Researcher: The target is a bacterial pyrimidine/purine nucleoside phosphorylase, and the site spans several strands and their neighbouring loops. The binder is an antibody Fv, with its heavy chain (HC) and light chain (LC) each numbered sequentially.

Target: MSDKFDNVSVGKKANVFFDGKCVSHSVFFPDGSRKTVGVILPGSQLTFNVGAPELMEITSGTCDVKIAGEAAFKTYTAGTSFKVAENGSFDIHAKDEVNYVCSFG

Starting binder: VH: EVKLQQSGAELVKPGASVKLSCTASGFTFTDSYMHWVKQRPGQGLEWIGRIYPGSGSTKYDPKFQGKATITVDMYSNIAYLRLTSLTSEDTAVYYCGRSVGFGPIYLWGAGTTVTVSS VL: DIELTQSPSSVPVTLGESVSISCRSSTSLLEDDNYSPLYWFLQRPGQSPQLLIYYATLRFSGVSDRFSGSGSGTDFTLRISRVEAGDFGVYYCLQGKYYPYTFGSGTKLEIK

Computed backbone of the complex, before any changes:
Amino acid sequence: MSDKFDNVSVGKKANVFFDGKCVSHSVFFPDGSRKTVGVILPGSQLTFNVGAPELMEITSGTCDVKIAGEAAFKTYTAGTSFKVAENGSFDIHAKDEVNYVCSFG
Amino acid sequence: EVKLQQSGAELVKPGASVKLSCTASGFTFTDSYMHWVKQRPGQGLEWIGRIYPGSGSTKYDPKFQGKATITVDMYSNIAYLRLTSLTSEDTAVYYCGRSVGFGPIYLWGAGTTVTVSS
Amino acid sequence: DIELTQSPSSVPVTLGESVSISCRSSTSLLEDDNYSPLYWFLQRPGQSPQLLIYYATLRFSGVSDRFSGSGSGTDFTLRISRVEAGDFGVYYCLQGKYYPYTFGSGTKLEIK
């Protein structure tokens, strides 16, 4: 598993959510697809609503996540991931600095 | 070579059905969104719908609900478009296309002409 | 359904000139990352569409730098510098934010 992406374009302007509690950059691949690479600040408790299906890969830190329709929060750490269905939502509670890669589709 | 190869032209009678094929090669089929697009003679492009082969999930423009059915054969890497109850309004070129990760349709087949004539 | 209105419907152009083509969306296509999933295609006579611009402003791999896209949200422009013979055909915008995906009505670029 590489800790970097090669041969990509990066959006220079950061995406800033929840008053700066979540910050990401968009990354564009040669096939025209997009991912985001971001950080959620420690102690954040955020709710995300998604359009396209998402894969959230945790690259560092620890968080608790509850996906809408599931019974309980589950803990995610580096090297773990979760999927969110089209038009779904999830709550994420960051215990420390949580770094992630978000893929769509 | 990365490509989408579409089946040959179809001449069909009103009321019949037709099944068009789009064979994918040179990329991972299950990571794809496979789209179908209609273009009537001398007119613009109309998005029909798409399928995600990994799950079989489909989305259609409501105008094509009941008219069009999109399916896949995952072992042969083929996307299909089935059109039913054909009328002269269905005479068109039908394109298949590929996108990844909700990106643009960056790869297109050459199109299949369907002619509905009595 | 999201309506994409292209203007003009056709434009005669002399080789070597520059031209701009407009696409207007009935609702904002802006996403949370400040990109708009608005795509531009060229369809040359007798050919399938070819992707030129994605996310409104990004030039697809292999596309000449004579093509540039601008705009976000609702108003988008495709600019073609130093028009060449291979640029004639019909240009379409496509939005990929809301199902059903929708194409603009097309702008025909023709030799003057």
């Amino acid at each position: 598993m590489s800790d970097k992406f090669d041969n990509v374009s990066v959006g220079k302007k950061a995406n800033v959510f929840f008053d700066g509690k979540c910050v990401s950059h968009s990354v564009f691949f040669p096939d025209g697809s997009r991912k985001t690479v971001g950080v959620i600040l420690p102690g954040s408790q955020l709710t995300f609503n998604v359009g396209a299906p998402e894969l959230m890969e945790i690259t560092s830190g620890t968080c608790d996540v509850k996906i809408a329709g599931e019974a309980a929060f589950k803990t995610y750490t580096a090297g773990t991931s979760f999927k969110v269905a089209e038009n779904g939502s999830f709550d994420i509670h960051a215990k420390d600095e949580v770094n992630y890669v978000c893929s769509f589709g | 070579e990365v490509k989408l190869q579409q089946s040959g032209a179809e001449l069909v009678k009103p009321g019949a059905s037709v099944k068009l094929s789009c064979t994918a090669s040179g990329f991972t089929f299950t990571d794809s969104y496979m789209h179908w697009v209609k273009q009537r003679p001398g007119q613009g492009l109309e998005w029909i719908g798409r399928i995600y082969p990994g799950s079989g999930s489909t989305k259609y423009d409501p105008k094509f609900q009941g008219k069009a059915t999109i399916t896949v054969d995952m072992y042969s890497n083929i996307a299909y478009l089935r059109l039913t109850s054909l009328t002269s309004e269905d005479t068109a070129v039908y394109y298949c296309g590929r996108s990844v990760g909700f990106g643009p349709i960056y790869l297109w087949g050459a199109g299949t002409t369907v002619t509905v004539s009595s | 359904d999201i309506e994409l209105t292209q203007s003009p419907s056709s434009v005669p152009v002399t080789l070597g000139e520059s031209v701009s083509i407009s696409c207007r969306s009935s609702t904002s296509l802006l996403e949370d990352d400040n990109y708009s999933p608005l795509y531009w295609f060229l369809q040359r006579p007798g050919q399938s569409p070819q992707l030129l611009i994605y996310y409104a402003t990004l030039r697809f791999s292999g596309v000449s730098d004579r093509f540039s896209g601008s705009g976000s949200g609702t108003d988008f422009t495709l600019r073609i510098s130093r028009v060449e013979a291979g640029d004639f055909g019909v240009y379409y915008c496509l939005q990929g934010k809301y199902y059903p995906y929708t194409f603009g009505s097309g702008t025909k670029l023709e030799i003057k």

How do they meet?

Modeller: The structures, and every verdict on whether binding rises, falls or holds, are computed rather than measured. The third HC loop lies against target D31, G32 and S33 and reaches A52, P53 and G105. The LC covers target F28 and forms salt bridges with target R34. Each trial alters the best design so far, the template, and is compared with it.

Researcher: Is binding impaired by G to S at HC position 103?

Modeller: Yes, it is predicted to be severely impaired. HC G103 only grazes target G32, and with serine no reliable binding arrangement emerges. The loop may lack room for a side chain here, or need a backbone shape that favors glycine.

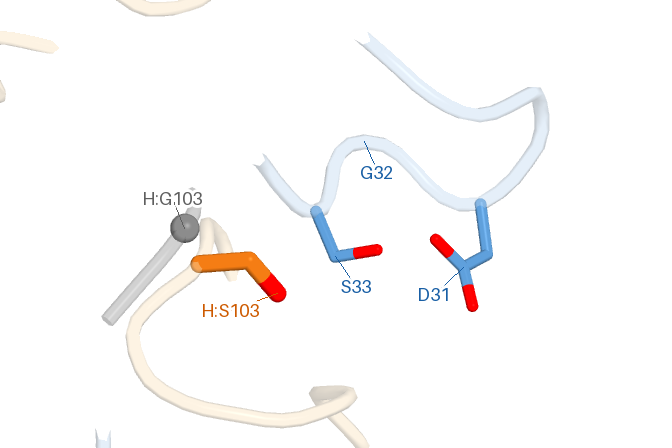
G to S at HC position 103, with the old residue gray, the new one orange, and target D31, G32 and S33 blue. Dashes in these pictures mark polar contacts in a single prediction; the discussion ignores those that don't recur across predictions.

Researcher: Would Y to D at LC position 35, with F to I at LC position 60, leave the antibody binding any differently?

Modeller: Yes, more weakly, by prediction. LC Y35 rests against target S26 and F28, and LC F60 against target D31. The variant's placement is uncertain. Losing either ring could cost packing, but their effects can't be separated.

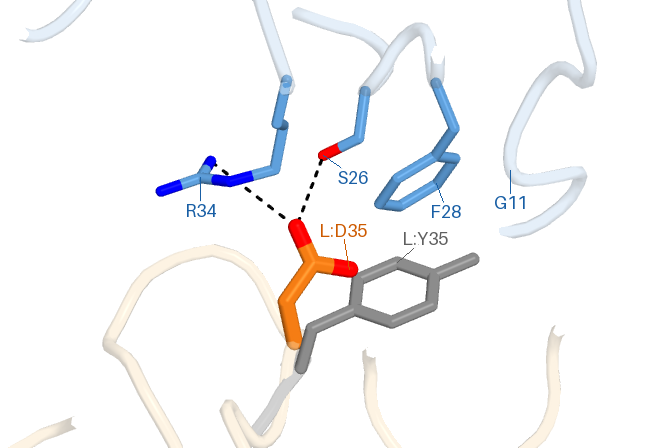
Y to D at LC position 35, beside target S26, F28 and R34.

Researcher: If we introduce G to E at HC position 103 and Y to D at LC position 55, should we expect improvement?

Modeller: No, expect a steep decline. LC Y55 lies against target F28 and R34, and the variant has no dependable fit. Aspartate might seem a partner for arginine, but it lacks the ring's broad surface, while glutamate may crowd target G32.

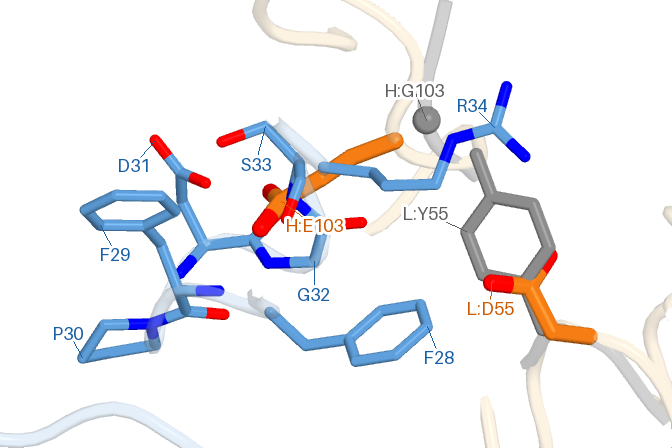
Y to D at LC position 55 and G to E at HC position 103, overlaid on the template's pose near target F28, G32 and R34.

Researcher: Which way does affinity move with P to L at HC position 104 and D to E at LC position 33?

Modeller: Sharply downward, in the prediction. HC P104 sits against target G32, while LC D33 hydrogen-bonds to target S26 and forms a salt bridge with R34. The new contacts are unresolved. Leucine may loosen the loop, or glutamate's extra length may misplace the charge.

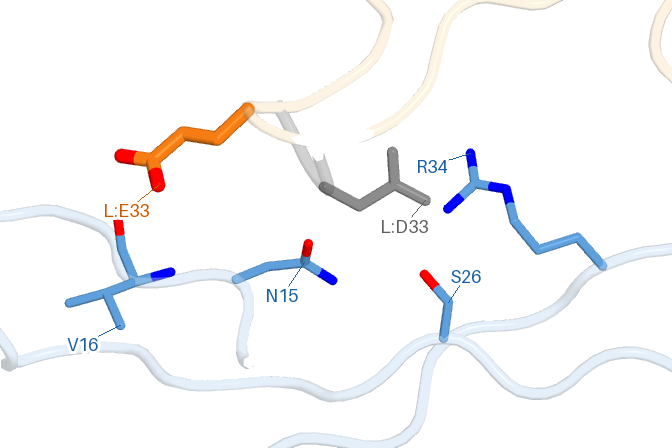
D to E at LC position 33, near target N15, S26 and R34.

Researcher: Does Y to M at HC position 106 make the binder less effective?

Modeller: No, it is predicted to be more effective, and this becomes the template. The tyrosine presses against target D31, whereas methionine hardly reaches it. The contacts don't explain the gain, though a slimmer, flexible side chain might let the loop settle better.

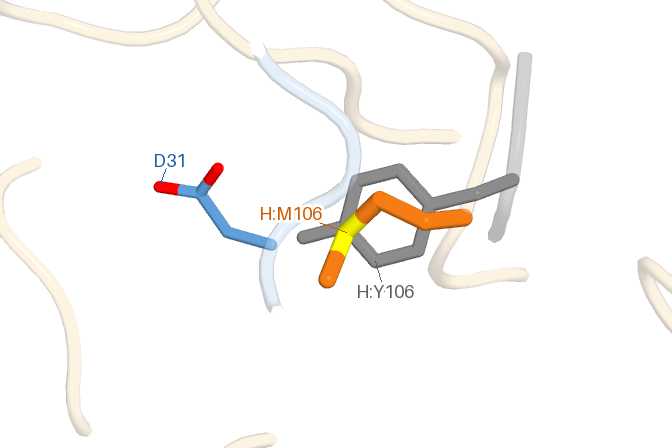
Y to M at HC position 106, beside target D31.

Researcher: Is binding impaired by Y to I at LC position 55?

Modeller: Yes, the predicted loss is large. Tyrosine lies against target F28 and R34, and with isoleucine the binder can't be placed reliably. Hydrophobicity alone seems insufficient where a flat ring can meet both an aromatic group and an arginine.

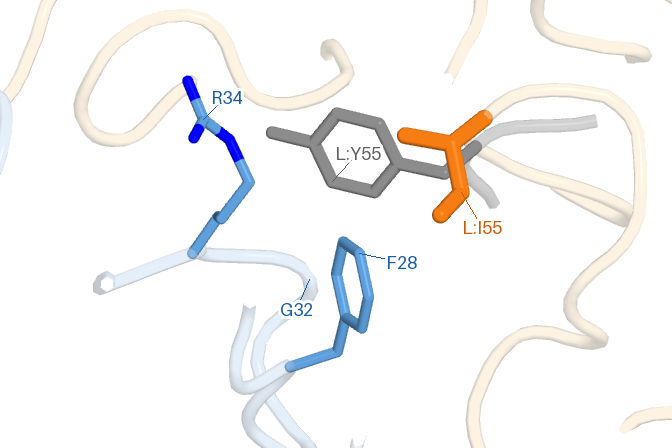
Y to I at LC position 55, with target F28, G32 and R34.

Researcher: Would G to A at HC position 101 change how the antibody binds?

Modeller: Yes, it is expected to bind far more weakly. HC G101 skims target S33, R34 and F104, and the alanine variant finds no convincing fit. Even a methyl group may obstruct the backbone's approach.

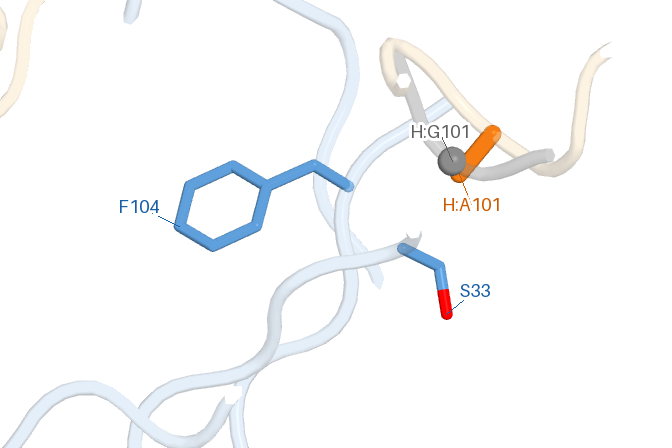
G to A at HC position 101, near target S33 and F104.

Researcher: Should we expect improvement from P to G at HC position 104?

Modeller: No, expect a large decline. Proline rests on target G32, while glycine leaves the complex ill-defined. Proline's ring probably provides both a contact surface and a restraint on the loop, and glycine offers neither.

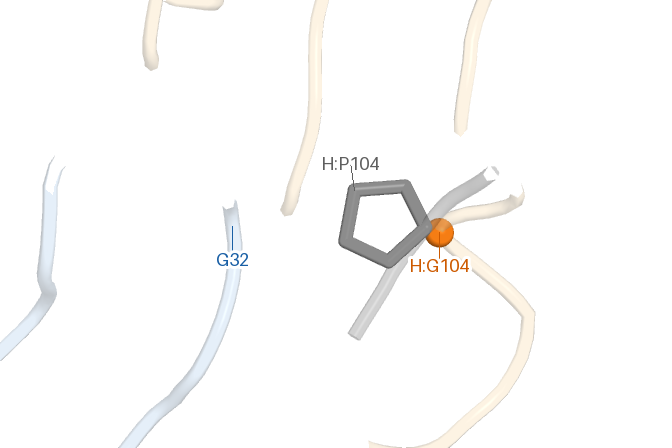
P to G at HC position 104, beside target G32.

Researcher: Where does affinity go with P to L at HC position 104 and Y to F at LC position 35?

Modeller: Predicted affinity goes far down. In this template LC Y35 touches target G11, S26 and F28, but the variant gives no trustworthy contacts. Phenylalanine removes only a hydroxyl, so losing the proline against target G32 is the likelier cause, though this trial doesn't isolate it.

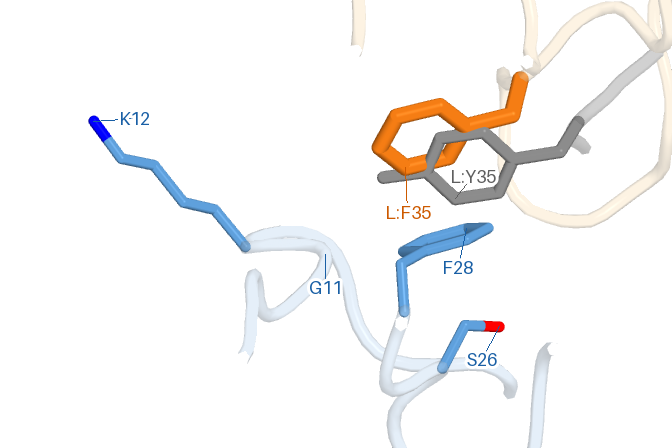
Y to F at LC position 35, with target G11, S26 and F28.

Researcher: Does G to E at HC position 103, on its own, make the binder less effective?

Modeller: Yes, far less effective, as modelled. Glycine's light touch on target G32 gives way to no settled arrangement. Since serine also fares badly, the trouble is probably having any side chain here, more than its charge.

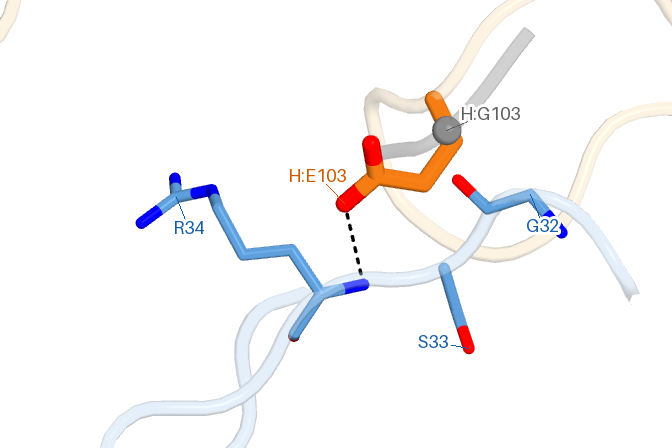
G to E at HC position 103, near target G32, S33 and R34.

Researcher: Is binding impaired by Y to T at HC position 33 together with Y to I at LC position 35?

Modeller: Not at all; it is predicted to be greatly enhanced, and both substitutions join the template. HC T33 gives up tyrosine's contact with target G105 and has no steady partner. LC I35 keeps target F28 and trades G11 and S26 for R34.

Elsewhere, HC Y52 gains packing against target P53, and HC S57 a hydrogen bond to target E86. HC F102 leaves target P53 and forms a backbone hydrogen bond with target F104. LC D32 loses target F17, and LC D33 its bond to target S26. The smaller side chains may let the binder reseat, but neither can take sole credit.

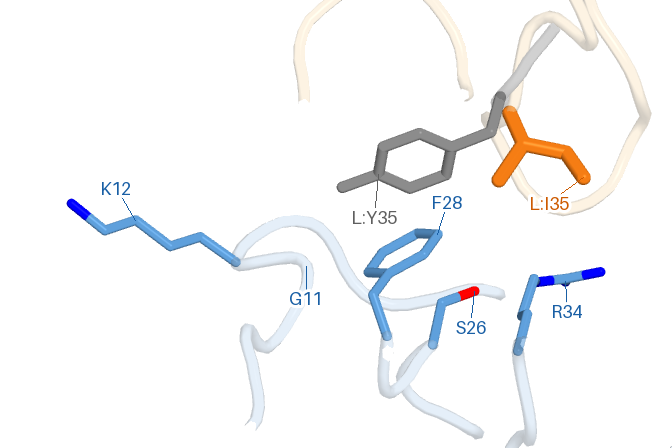
Y to I at LC position 35, among target G11, S26, F28 and R34.

Researcher: Would V to N at HC position 100, with M to R at HC position 106, alter binding?

Modeller: Yes, predicted binding is much weaker. HC V100 nestles against target D31 and S33, and HC M106 just brushes that aspartate. Arginine could in principle pair with it, yet no clear complex results. Burying polar groups here may cost more than it returns.

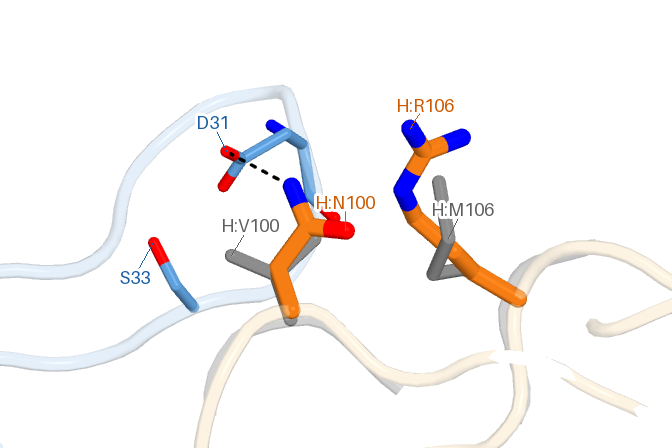
V to N at HC position 100 and M to R at HC position 106, near target D31 and S33.

Researcher: If we introduce Y to W at LC position 55, should the binder improve?

Modeller: No, expect a large decline. Tryptophan keeps the contacts with target F28 and R34 and adds a hydrogen bond to the backbone of G32, but LC S61 loses its bond to the backbone of target P30. The larger ring may displace its own loop, so a new bond need not mean a net gain.

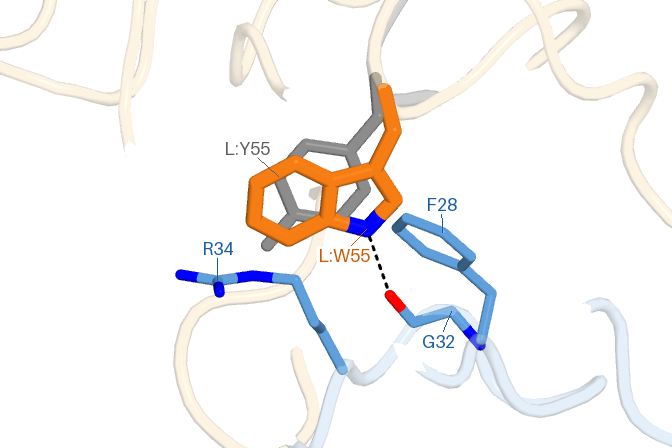
Y to W at LC position 55, with target F28, G32 and R34.

Researcher: Which way does affinity move with F to I at HC position 102 and I to L at LC position 35?

Modeller: Steeply downward, by prediction. HC I102 keeps the contacts with target A52 and F104, including the backbone bond, and adds G105. LC L35 still meets target F28 and R34. LC S61 loses its bond to target P30, but otherwise the contacts do little to explain so large a drop.

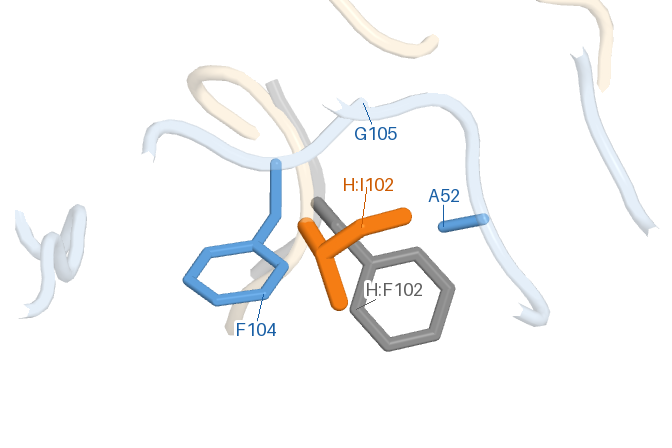
F to I at HC position 102, beside target A52, F104 and G105.

Researcher: Does Y to I at LC position 55 make the present template less effective?

Modeller: Yes, far less effective, as computed. Without the ring against target F28 and R34, the binder again has no assured placement. The preference for tyrosine appears to survive the rearranged interface.

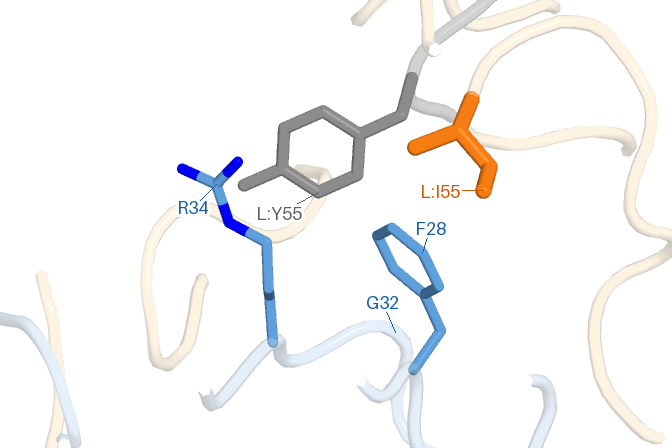
Y to I at LC position 55, near target F28, G32 and R34.

Researcher: Is binding impaired by F to G at HC position 102?

Modeller: Not at all; predicted binding is enhanced, and glycine enters the template. Phenylalanine's packing against target A52 and F104 goes, as does the backbone bond, leaving only a faint touch on target F104 and G105. However, HC G101 gains a backbone hydrogen bond with target R34. Added flexibility may let the loop lie closer to that strand.

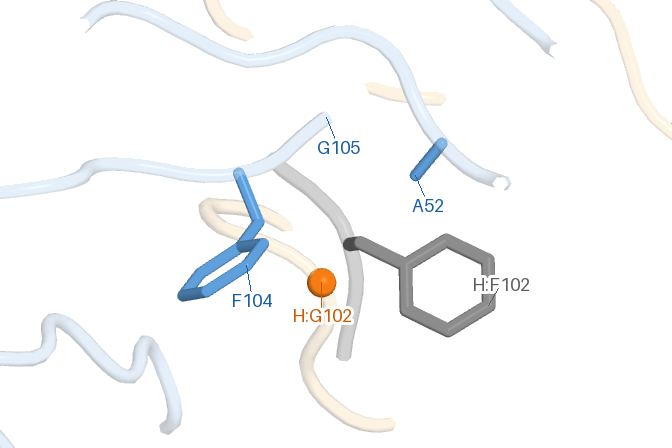
F to G at HC position 102, with target A52, F104 and G105.

Researcher: Would Y to F at HC position 52, with S to E at HC position 57, leave the antibody binding any differently?

Modeller: Yes, more weakly, in the prediction. HC F52 keeps target P53 and G105 but loses E86, and HC E57 replaces a hydrogen bond to that glutamate with a nearby negative charge. Repulsion plausibly contributes, despite new hydrogen bonds from LC Y99 to target E86 and between the backbones of HC G102 and target F104.

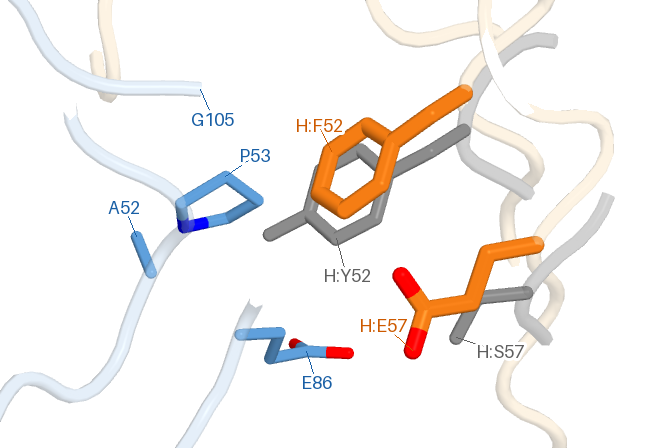
Y to F at HC position 52 and S to E at HC position 57, near target P53, E86 and G105.

Researcher: Which design is best overall?

Modeller: The one combining Y to T at HC position 33, F to G at HC position 102, Y to M at HC position 106 and Y to I at LC position 35. It is predicted to bind far better than the start, with a confidently modelled interface.

Its sequence: VH: EVKLQQSGAELVKPGASVKLSCTASGFTFTDSTMHWVKQRPGQGLEWIGRIYPGSGSTKYDPKFQGKATITVDMYSNIAYLRLTSLTSEDTAVYYCGRSVGGGPIMLWGAGTTVTVSS VL: DIELTQSPSSVPVTLGESVSISCRSSTSLLEDDNISPLYWFLQRPGQSPQLLIYYATLRFSGVSDRFSGSGSGTDFTLRISRVEAGDFGVYYCLQGKYYPYTFGSGTKLEIK

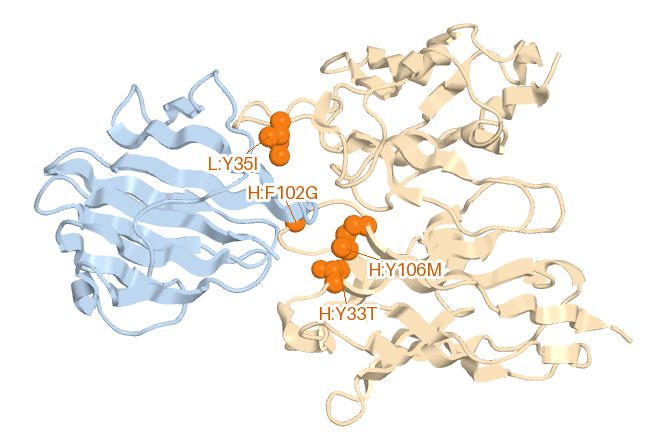
The whole final complex, with the target pale blue, the binder pale orange and side chains that differ from the start as orange spheres.

Researcher: What does this target want from a binder?

Modeller: The predictions favor a compact HC loop along target D31 to R34, with V100 and P104 for packing, glycines at 101 to 103, and methionine over tyrosine at 106. Against target F28 and R34 they favor tyrosine at LC 55, alongside LC I35, whose benefit is seen only together with the small HC T33.

Polar partners surround this core. LC D33 pairs with target R34, LC N34 hydrogen-bonds to target A14 and N15, and LC Y54 and S61 hold the target backbone at F29 and P30. Target E86 takes a salt bridge from HC R50 and a hydrogen bond from HC S57.

The predictions argue against adding side chains at HC 101 or 103, replacing HC P104, or making LC 55 aliphatic or bulkier. Less certainly, since the evidence comes from paired substitutions, they disfavor asparagine and arginine at HC 100 and 106, and a negative charge beside target E86.